# Fitting a nanobody to the helical face of a toxin

The surface this nanobody covers, on a RelE/StbE family addiction module toxin from Pseudomonadota, is mostly helix, with a strand alongside. It is rich in alanine, dotted with larger hydrophobic side chains and bordered by charges.

Target: MPHIIWRPSAQEDARRIVDYISDRNPAAAARLAELLAHAAERLADHPYMHRAGRVPDTREAIVTPNYILVYRVGGEVIEILAVKHTRQQYP

Starting nanobody: QVQLQESGGGLVQAGGSLRLSCTTSGFTFLYKYDSWFRQAPGEEREFVGEIDLNGGSTRYADSVKGRFTISRDNAKNTFYLQMNSLKTEDTAVYYCARGLTPRKGGYRIEEYAPWGQGTQVTVSS

Predicted starting complex, target first:
Amino acid sequence: MPHIIWRPSAQEDARRIVDYISDRNPAAAARLAELLAHAAERLADHPYMHRAGRVPDTREAIVTPNYILVYRVGGEVIEILAVKHTRQQYP
Amino acid sequence: QVQLQESGGGLVQAGGSLRLSCTTSGFTFLYKYDSWFRQAPGEEREFVGEIDLNGGSTRYADSVKGRFTISRDNAKNTFYLQMNSLKTEDTAVYYCARGLTPRKGGYRIEEYAPWGQGTQVTVSS
């Protein structure tokens, strides 16, 4: 079973988003942190259930209506590359 | 499946000691605190103490200060509540929880997630 790795930039994305929300609504921030953790854990079980990402060799997992994980599936590793707001332009 | 799991609860005589454990997931980079709360029957869940995951400093409710100690074993992803000099009023279900935000005077349960399932501590006289 592949293990989940958070790229340092994805960790920073998550920290920034959670901290921003925490300033306005600490309870919502706590729930988002839990949802991020659960979404990441589920990738090991269902790496291809989610849609293809906008960048080649990536996929997108919906965390909430407002946030997605952008990730890549490798042989032994699933790497989370970014956390994006759903209206955020990327690449 | 379960992100937090308490263990170590039980029945103990007043004046005795008990150590609770909480096993956490390895997913730690978002959380700032590992915390203990308790809830007696008919009461609201109340703060007991917590350990700051950056630097390891601890804070305690006044009712347990000097009697309870929180520690963490990072290698085991486990943190502990050592309870000494137990009193009958310490009887409660004890919950571990993880916190995200700096404290601003109070401890609000909605600012914590996830929560463990709880472990019963009963202190007999």
């Amino acid at each position: 079973m592949p293990h989940i790795i958070w790229r340092p930039s994805a960790q920073e994305d998550a920290r920034r988003i959670v901290d921003y929300i925490s300033d306005r609504n600490p309870a919502a921030a706590a729930r988002l942190a839990e949802l991020l953790a659960h979404a990441a854990e589920r990738l090991a079980d269902h790496p291809y259930m989610h849609r293809a990402g906008r960048v080649p060799d990536t996929r997108e997992a919906i965390v909430t209506p407002n946030y997605i994980l952008v990730y890549r599936v490798g042989g032994e590793v699933i790497e989370i590359l970014a956390v994006k707001h759903t209206r955020q332009q990327y690449p | 499946q379960v992100q937090l799991q308490e263990s170590g609860g039980g029945l103990v005589q007043a004046g005795g000691s008990l150590r609770l454990s909480c096993t956490t997931s390895g997913f730690t980079f978002l959380y700032k605190y590992d915390s203990w709360f308790r809830q007696a029957p008919g009461e609201e869940r109340e703060f007991v103490g917590e350990i700051d995951l950056n630097g390891g400093s601890t804070r305690y409710a006044d009712s347990v200060k000097g009697r309870f100690t929180i520690s963490r074993d990072n290698a085991k992803n486990t943190f502990y509540l050592q309870m000494n000099s137990l009193k009958t009023e310490d009887t409660a279900v004890y919950y571990c929880a993880r916190g995200l935000t700096p404290r601003k005077g109070g401890y609000r349960i909605e600012e914590y997630a996830p929560w463990g399932q709880g472990t019963q501590v009963t202190v007999s006289s």

All structures and binding effects here are computed rather than measured, and may be mistaken. Each variant is built on, and compared with, the parent: the best design so far. Numbering is sequential, without an antibody scheme, and residues belong to the nanobody unless assigned to the toxin.

## The CDR1 and CDR3 loops

Does binding rise with tyrosine in place of both Phe29 and Leu30, and lysine in place of Pro114?

Prediction: No, it falls sharply. In the parent, Phe29 rests on the toxin's Trp6 and Gln11, while Leu30 lies between helices. The variant has no reliable pose, so its contacts are unknown.

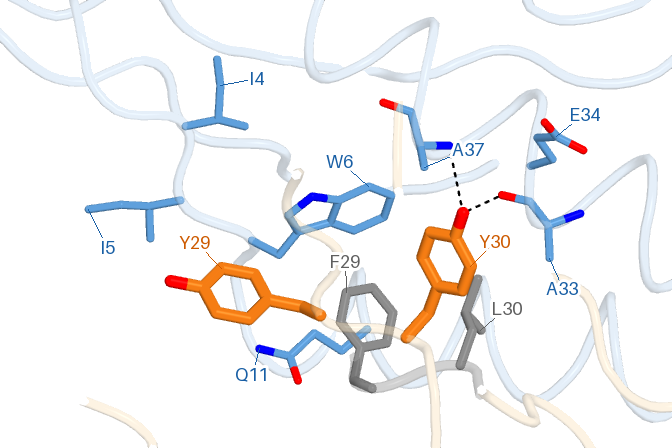
Tyrosines at 29 and 30 near toxin Trp6, Gln11 and Ala33, with old side chains gray, new ones orange and toxin residues blue. Here and below, any dashes link polar atoms that lie close in one sampled model; the text goes by what most predictions agree on, which may be fewer bonds.

Do methionine in place of Leu100, phenylalanine in place of Tyr112 and lysine in place of Pro114 compromise binding?

Prediction: Yes, severely, and the pose becomes uncertain. Leu100 covers the toxin's Val18, Ala29, Ala30 and Ala33, a nonpolar patch that flexible methionine may fit less well.

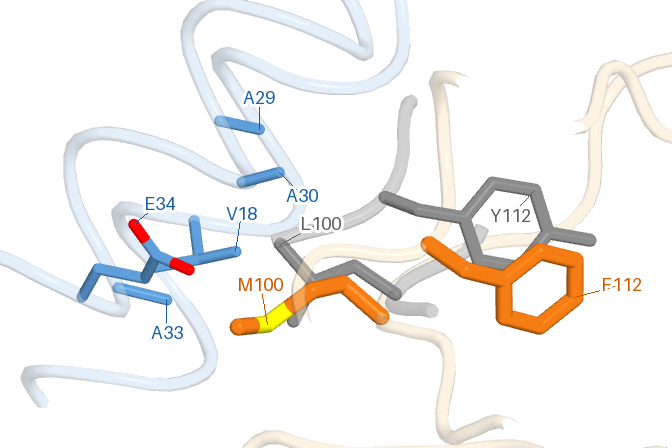
Methionine at 100 and phenylalanine at 112, near toxin Val18 and Ala30.

If the nanobody carried asparagine in place of Lys32, glutamine in place of Thr101 and histidine in place of Pro114, would binding strengthen?

Prediction: No, it would weaken greatly. No dependable pose emerges, but neutral asparagine cannot keep Lys32's salt bridge to the toxin's Asp19.

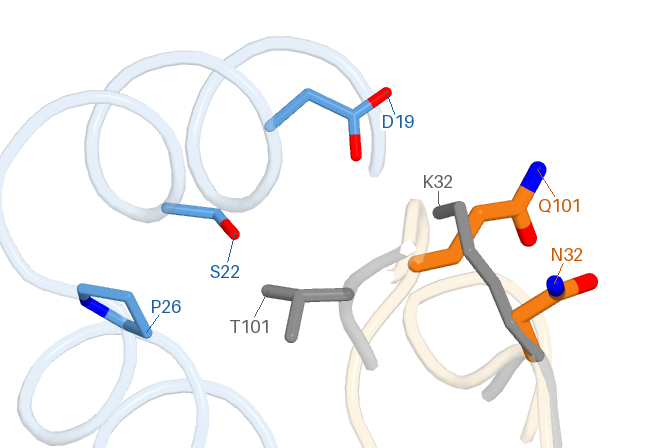
Asparagine at 32 and glutamine at 101, overlaid on the parent's pose near toxin Asp19, Ser22 and Pro26.

Should arginine in place of both Tyr31 and Glu110 go into affinity maturation?

Prediction: No; binding seems badly undermined. The original residues touch the toxin's Ala33 and Ala27, respectively. Positive charges may suit those alanines poorly, though the variant cannot be placed with confidence.

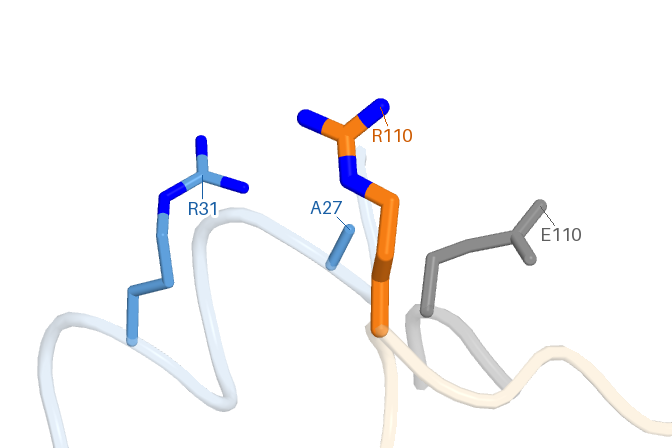
Arginine at 110 near toxin Ala27 and Arg31.

## Between the helices and along the strand

Will the toxin be bound less tightly with threonine in place of Leu30 and histidine in place of Thr101?

Prediction: Yes, less tightly. Leu30 reaches the toxin's Ala14, Arg15, Val18 and Ala33; shorter, polar threonine keeps only Ala14 and Val18 of these. His101 also loses Thr101's contact with the toxin's Pro26.

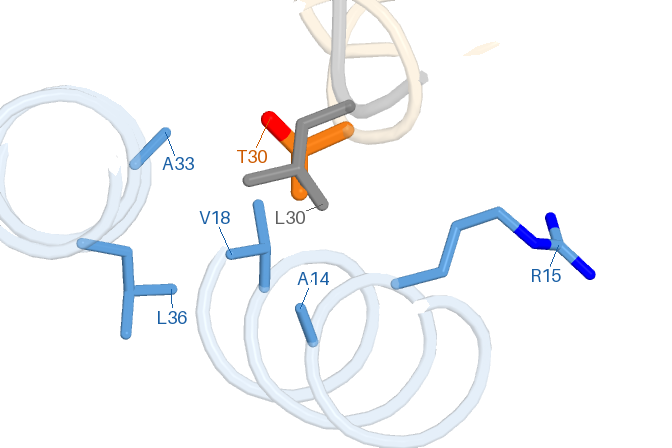
Threonine at 30 near toxin Ala14 and Val18.

Does binding rise with tyrosine in place of Phe29 and isoleucine in place of Leu30?

Prediction: No, it drops steeply. These changes only add a hydroxyl and move a branch, and without a trustworthy pose, contacts cannot explain the loss.

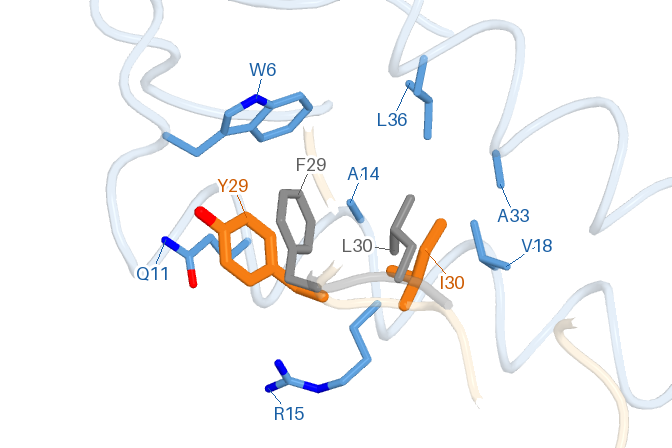
Tyrosine at 29 and isoleucine at 30, near toxin Trp6 and Val18.

Do leucine in place of Phe29 and isoleucine in place of Leu30 compromise binding?

Prediction: Yes, heavily, again leaving no clear pose. Leucine removes the aromatic ring lying against the toxin's Trp6, although Ile30, shared with the previous variant, could also be responsible.

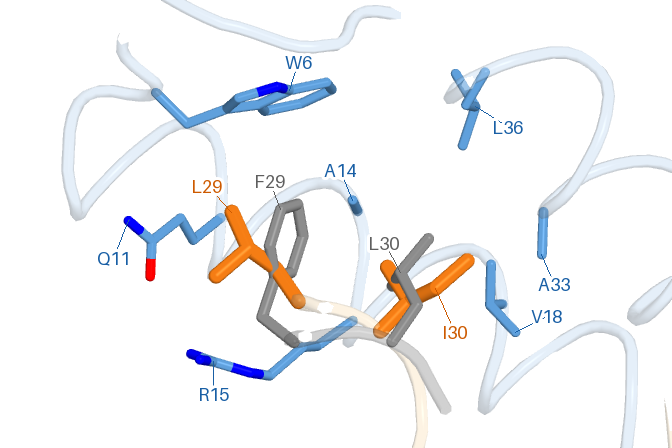
Leucine at 29 and isoleucine at 30, near toxin Trp6 and Val18.

With tyrosine in place of Phe27 and leucine in place of Ala113, would binding get stronger?

Prediction: No, it would stay about the same. Tyr27 adds a hydrogen bond to the toxin's Glu41, and Leu113 keeps alanine's contacts. Meanwhile Leu30 leaves the toxin's Ala14, Arg15 and Val18, perhaps cancelling the gain. The starting design remains the parent.

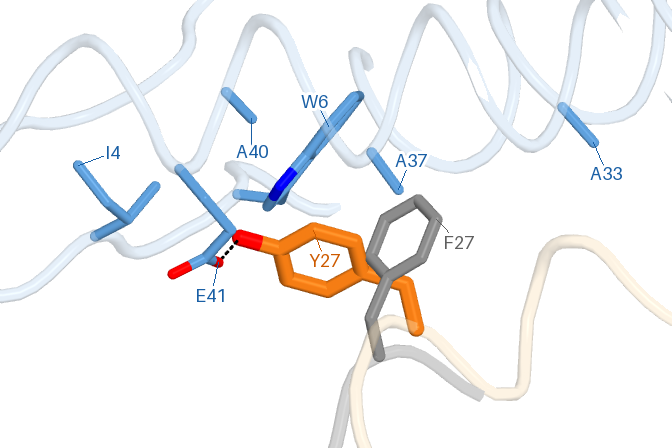
Tyrosine at 27 near toxin Trp6 and Glu41.

Should valine in place of Leu30 and serine in place of Gly105 go into affinity maturation?

Prediction: Yes; they seem to boost binding, and both carry forward. Val30 keeps the toxin's Ala14, Arg15 and Val18 but releases its Ala33, which Phe27 picks up. A compact nonpolar side chain may let the loop settle differently. Ser105 makes no lasting contact, though it could help indirectly.

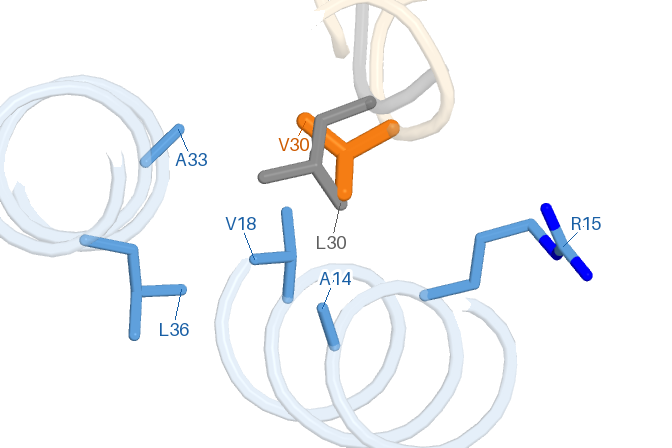
Valine at 30 near toxin Ala14, Arg15 and Val18.

## Around the alanine-rich helix

Will the toxin be held less tightly with leucine in place of Val30, glutamate in place of Thr101 and histidine in place of Tyr107?

Prediction: Yes, less tightly. Thr101 hydrogen-bonds to the toxin's Ser22 and rests on its Pro26, whereas glutamate merely grazes that serine. Lys32's salt bridge also disappears. Position 107 has no steady contact either way.

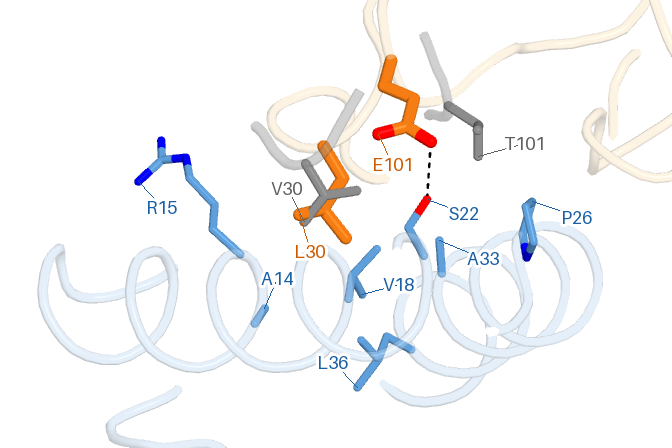
Leucine at 30 and glutamate at 101, near toxin Val18, Ser22 and Pro26.

Does binding rise with arginine in place of Phe29, histidine in place of Tyr31 and tryptophan in place of Leu100?

Prediction: No, it falls a long way. The pose is unresolved, but tryptophan may be too bulky for Leu100's spot on the toxin's Val18, Ala29 and Ala30.

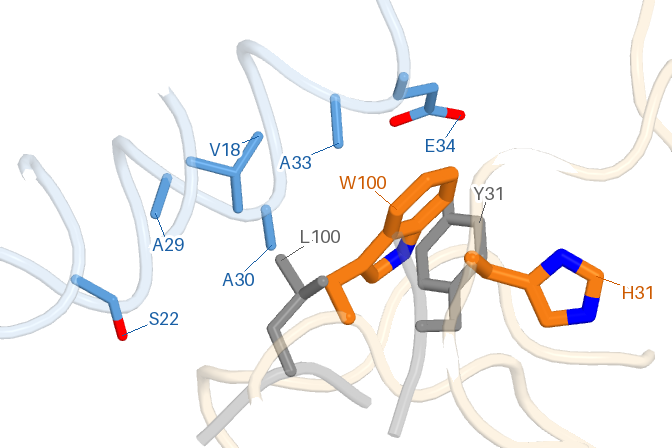
Histidine at 31 and tryptophan at 100, near toxin Val18 and Ala33.

Does leucine in place of both Val30 and Pro102 compromise binding?

Prediction: Yes, it does. Leu30 takes the toxin's Ala33 back from Phe27, and Thr101 loses the toxin's Pro26. Neither residue at 102 makes steady contact, so proline may matter by shaping CDR3.

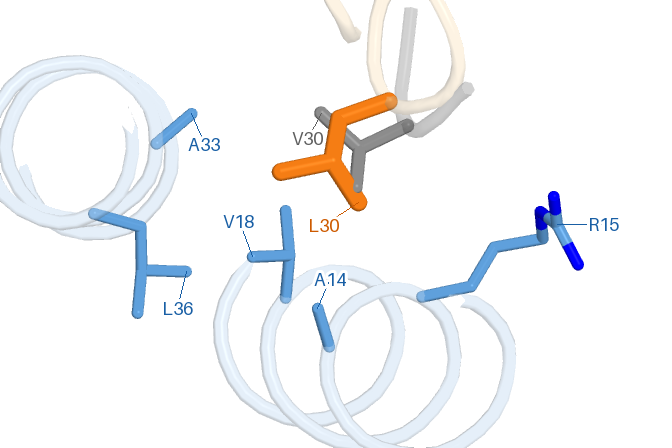
Leucine at 30 near toxin Val18 and Ala33.

If the nanobody carried methionine in place of Phe27, histidine in place of Lys32 and serine in place of Leu100, would binding strengthen?

Prediction: No, it would be far weaker, with no convincing pose. The changes remove a ring from the toxin's Trp6, a lysine from its Asp19 and hydrophobic cover from its Val18; any could matter.

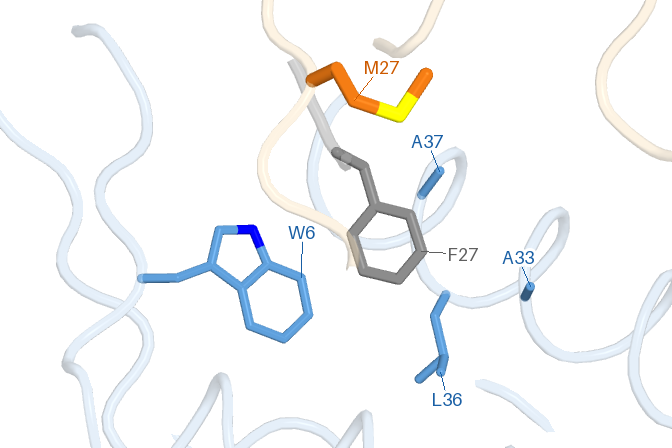
Methionine at 27, overlaid on the parent's pose near toxin Trp6 and Leu36.

Should leucine in place of Val30, tryptophan in place of Tyr31 and glycine in place of Ala113 go into affinity maturation?

Prediction: Yes; binding seems to improve, and all three carry forward. Trp31 spans the toxin's Ala33 and Glu34, where tyrosine met only the alanine. Leu30 leaves valine's site for the toxin's Leu36 and Ala37, while Gly113 only brushes the surface. Phe27 gains the toxin's Ile4 and Ala40, and Glu110 gains a backbone hydrogen bond to the toxin's Arg31. This rearrangement may explain why leucine fares better in this company.

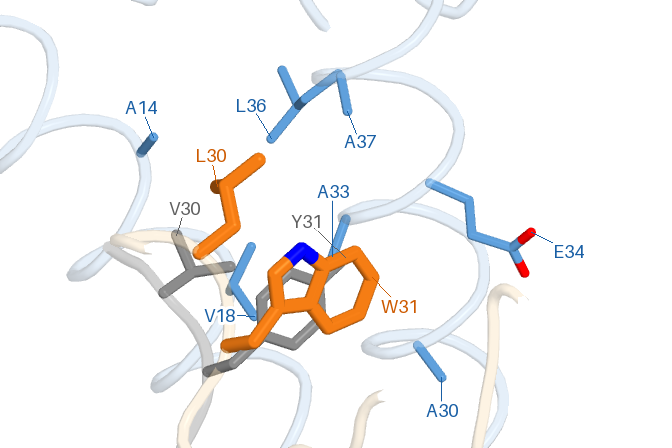
Leucine at 30 and tryptophan at 31, near toxin Ala33, Glu34, Leu36 and Ala37.

## The charged rim

Will the toxin be bound less tightly with tyrosine in place of Phe27 and phenylalanine in place of Leu100?

Prediction: Yes, less tightly. Tyr27 hydrogen-bonds to the toxin's Glu41 but loses its Ile4. Phe100 trades the toxin's Ala30 for its Asp19 and Ser22, probably poorer partners for a nonpolar ring. Glu110's backbone hydrogen bond goes too.

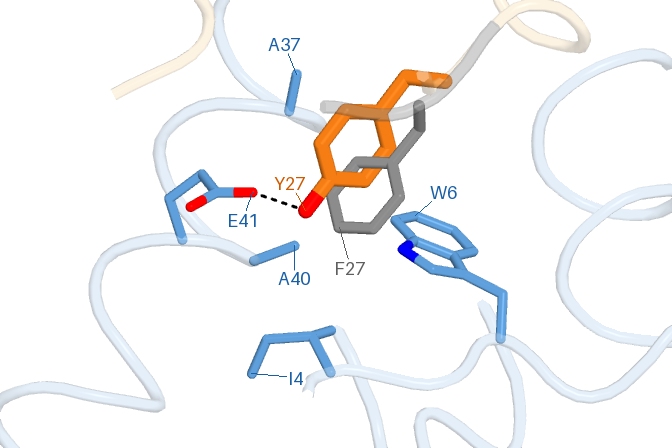
Tyrosine at 27 near toxin Ile4, Trp6 and Glu41.

Does binding rise with asparagine in place of Phe29, serine in place of Leu100 and arginine in place of Gly113?

Prediction: No, it plummets. Arg113 forms a salt bridge with the toxin's Glu34, and Asn29 a backbone hydrogen bond with the toxin's Arg15. Apparently these cannot repay the packing lost on its Trp6, Val18, Ala29 and Ala30.

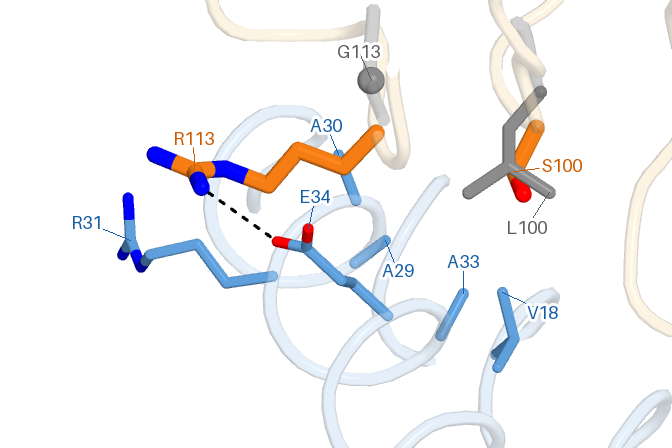
Serine at 100 and arginine at 113, near toxin Val18 and Glu34.

Do asparagine in place of both Gly26 and Trp31, and tyrosine in place of Pro114, compromise binding?

Prediction: Yes, greatly. Trp31 and Pro114 both lie against the toxin's Glu34, and replacing glycine and proline may reshape the loops, though the new pose is too uncertain to tell.

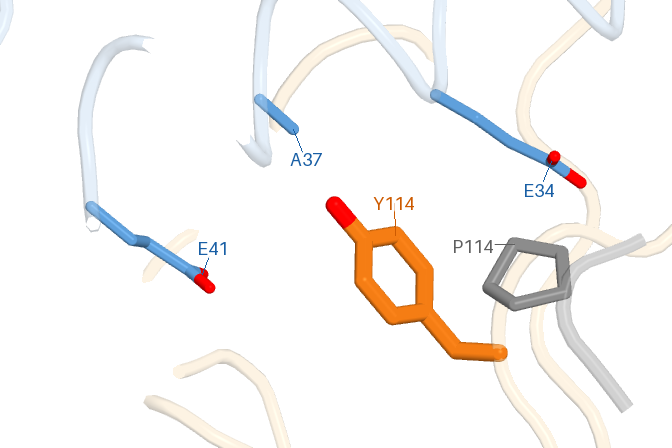
Tyrosine at 114 near toxin Glu34 and Ala37.

With tyrosine in place of Lys32 and histidine in place of Pro114, would binding get stronger?

Prediction: No, it would weaken drastically, with no reliable pose. Tyrosine cannot supply lysine's charge to the toxin's Asp19, and histidine lacks proline's backbone constraint.

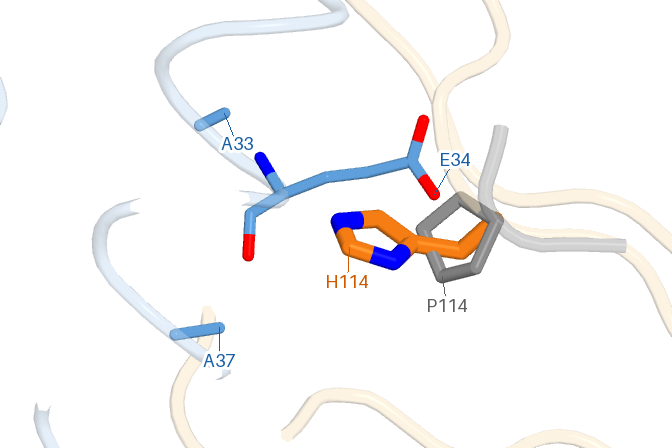
Histidine at 114, overlaid on the parent's pose near toxin Glu34.

## The whole interface

The best design has tryptophan in place of Tyr31, serine in place of Gly105 and glycine in place of Ala113, with position 30 back at leucine. It is predicted to bind far better than the start, and its modelled interface is moderately confident.

Final nanobody: QVQLQESGGGLVQAGGSLRLSCTTSGFTFLWKYDSWFRQAPGEEREFVGEIDLNGGSTRYADSVKGRFTISRDNAKNTFYLQMNSLKTEDTAVYYCARGLTPRKSGYRIEEYGPWGQGTQVTVSS

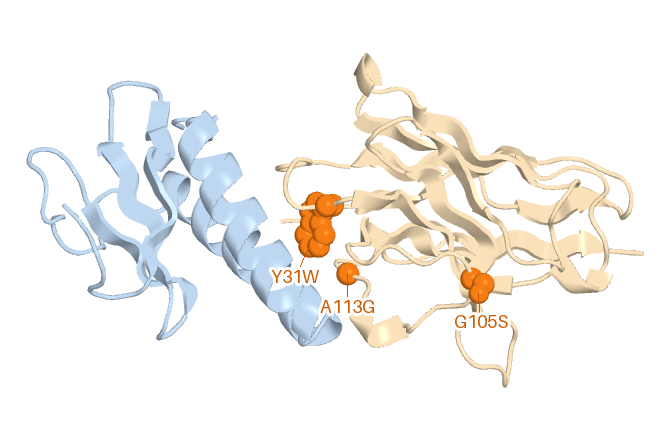
The final complex, with the toxin pale blue, the nanobody pale orange and side chains differing from the start as orange spheres.

The predictions favor close-fitting hydrophobic cover: phenylalanines at 27 and 29 around the toxin's Trp6, leucine at 100 over its Val18 and nearby alanines, and Leu30 and Trp31 along the helix, combined with a small residue at 113. At the edges, they favor Lys32 facing the toxin's Asp19, Thr101 on its Pro26, Glu110 by its Arg31 and Pro114 against its Glu34.

They argue against trading nonpolar packing for polar bonds, and against replacing Phe29, Lys32, Leu100, Thr101 or Pro114. Every variant altering one of those five is predicted to bind worse, although no change is tested alone.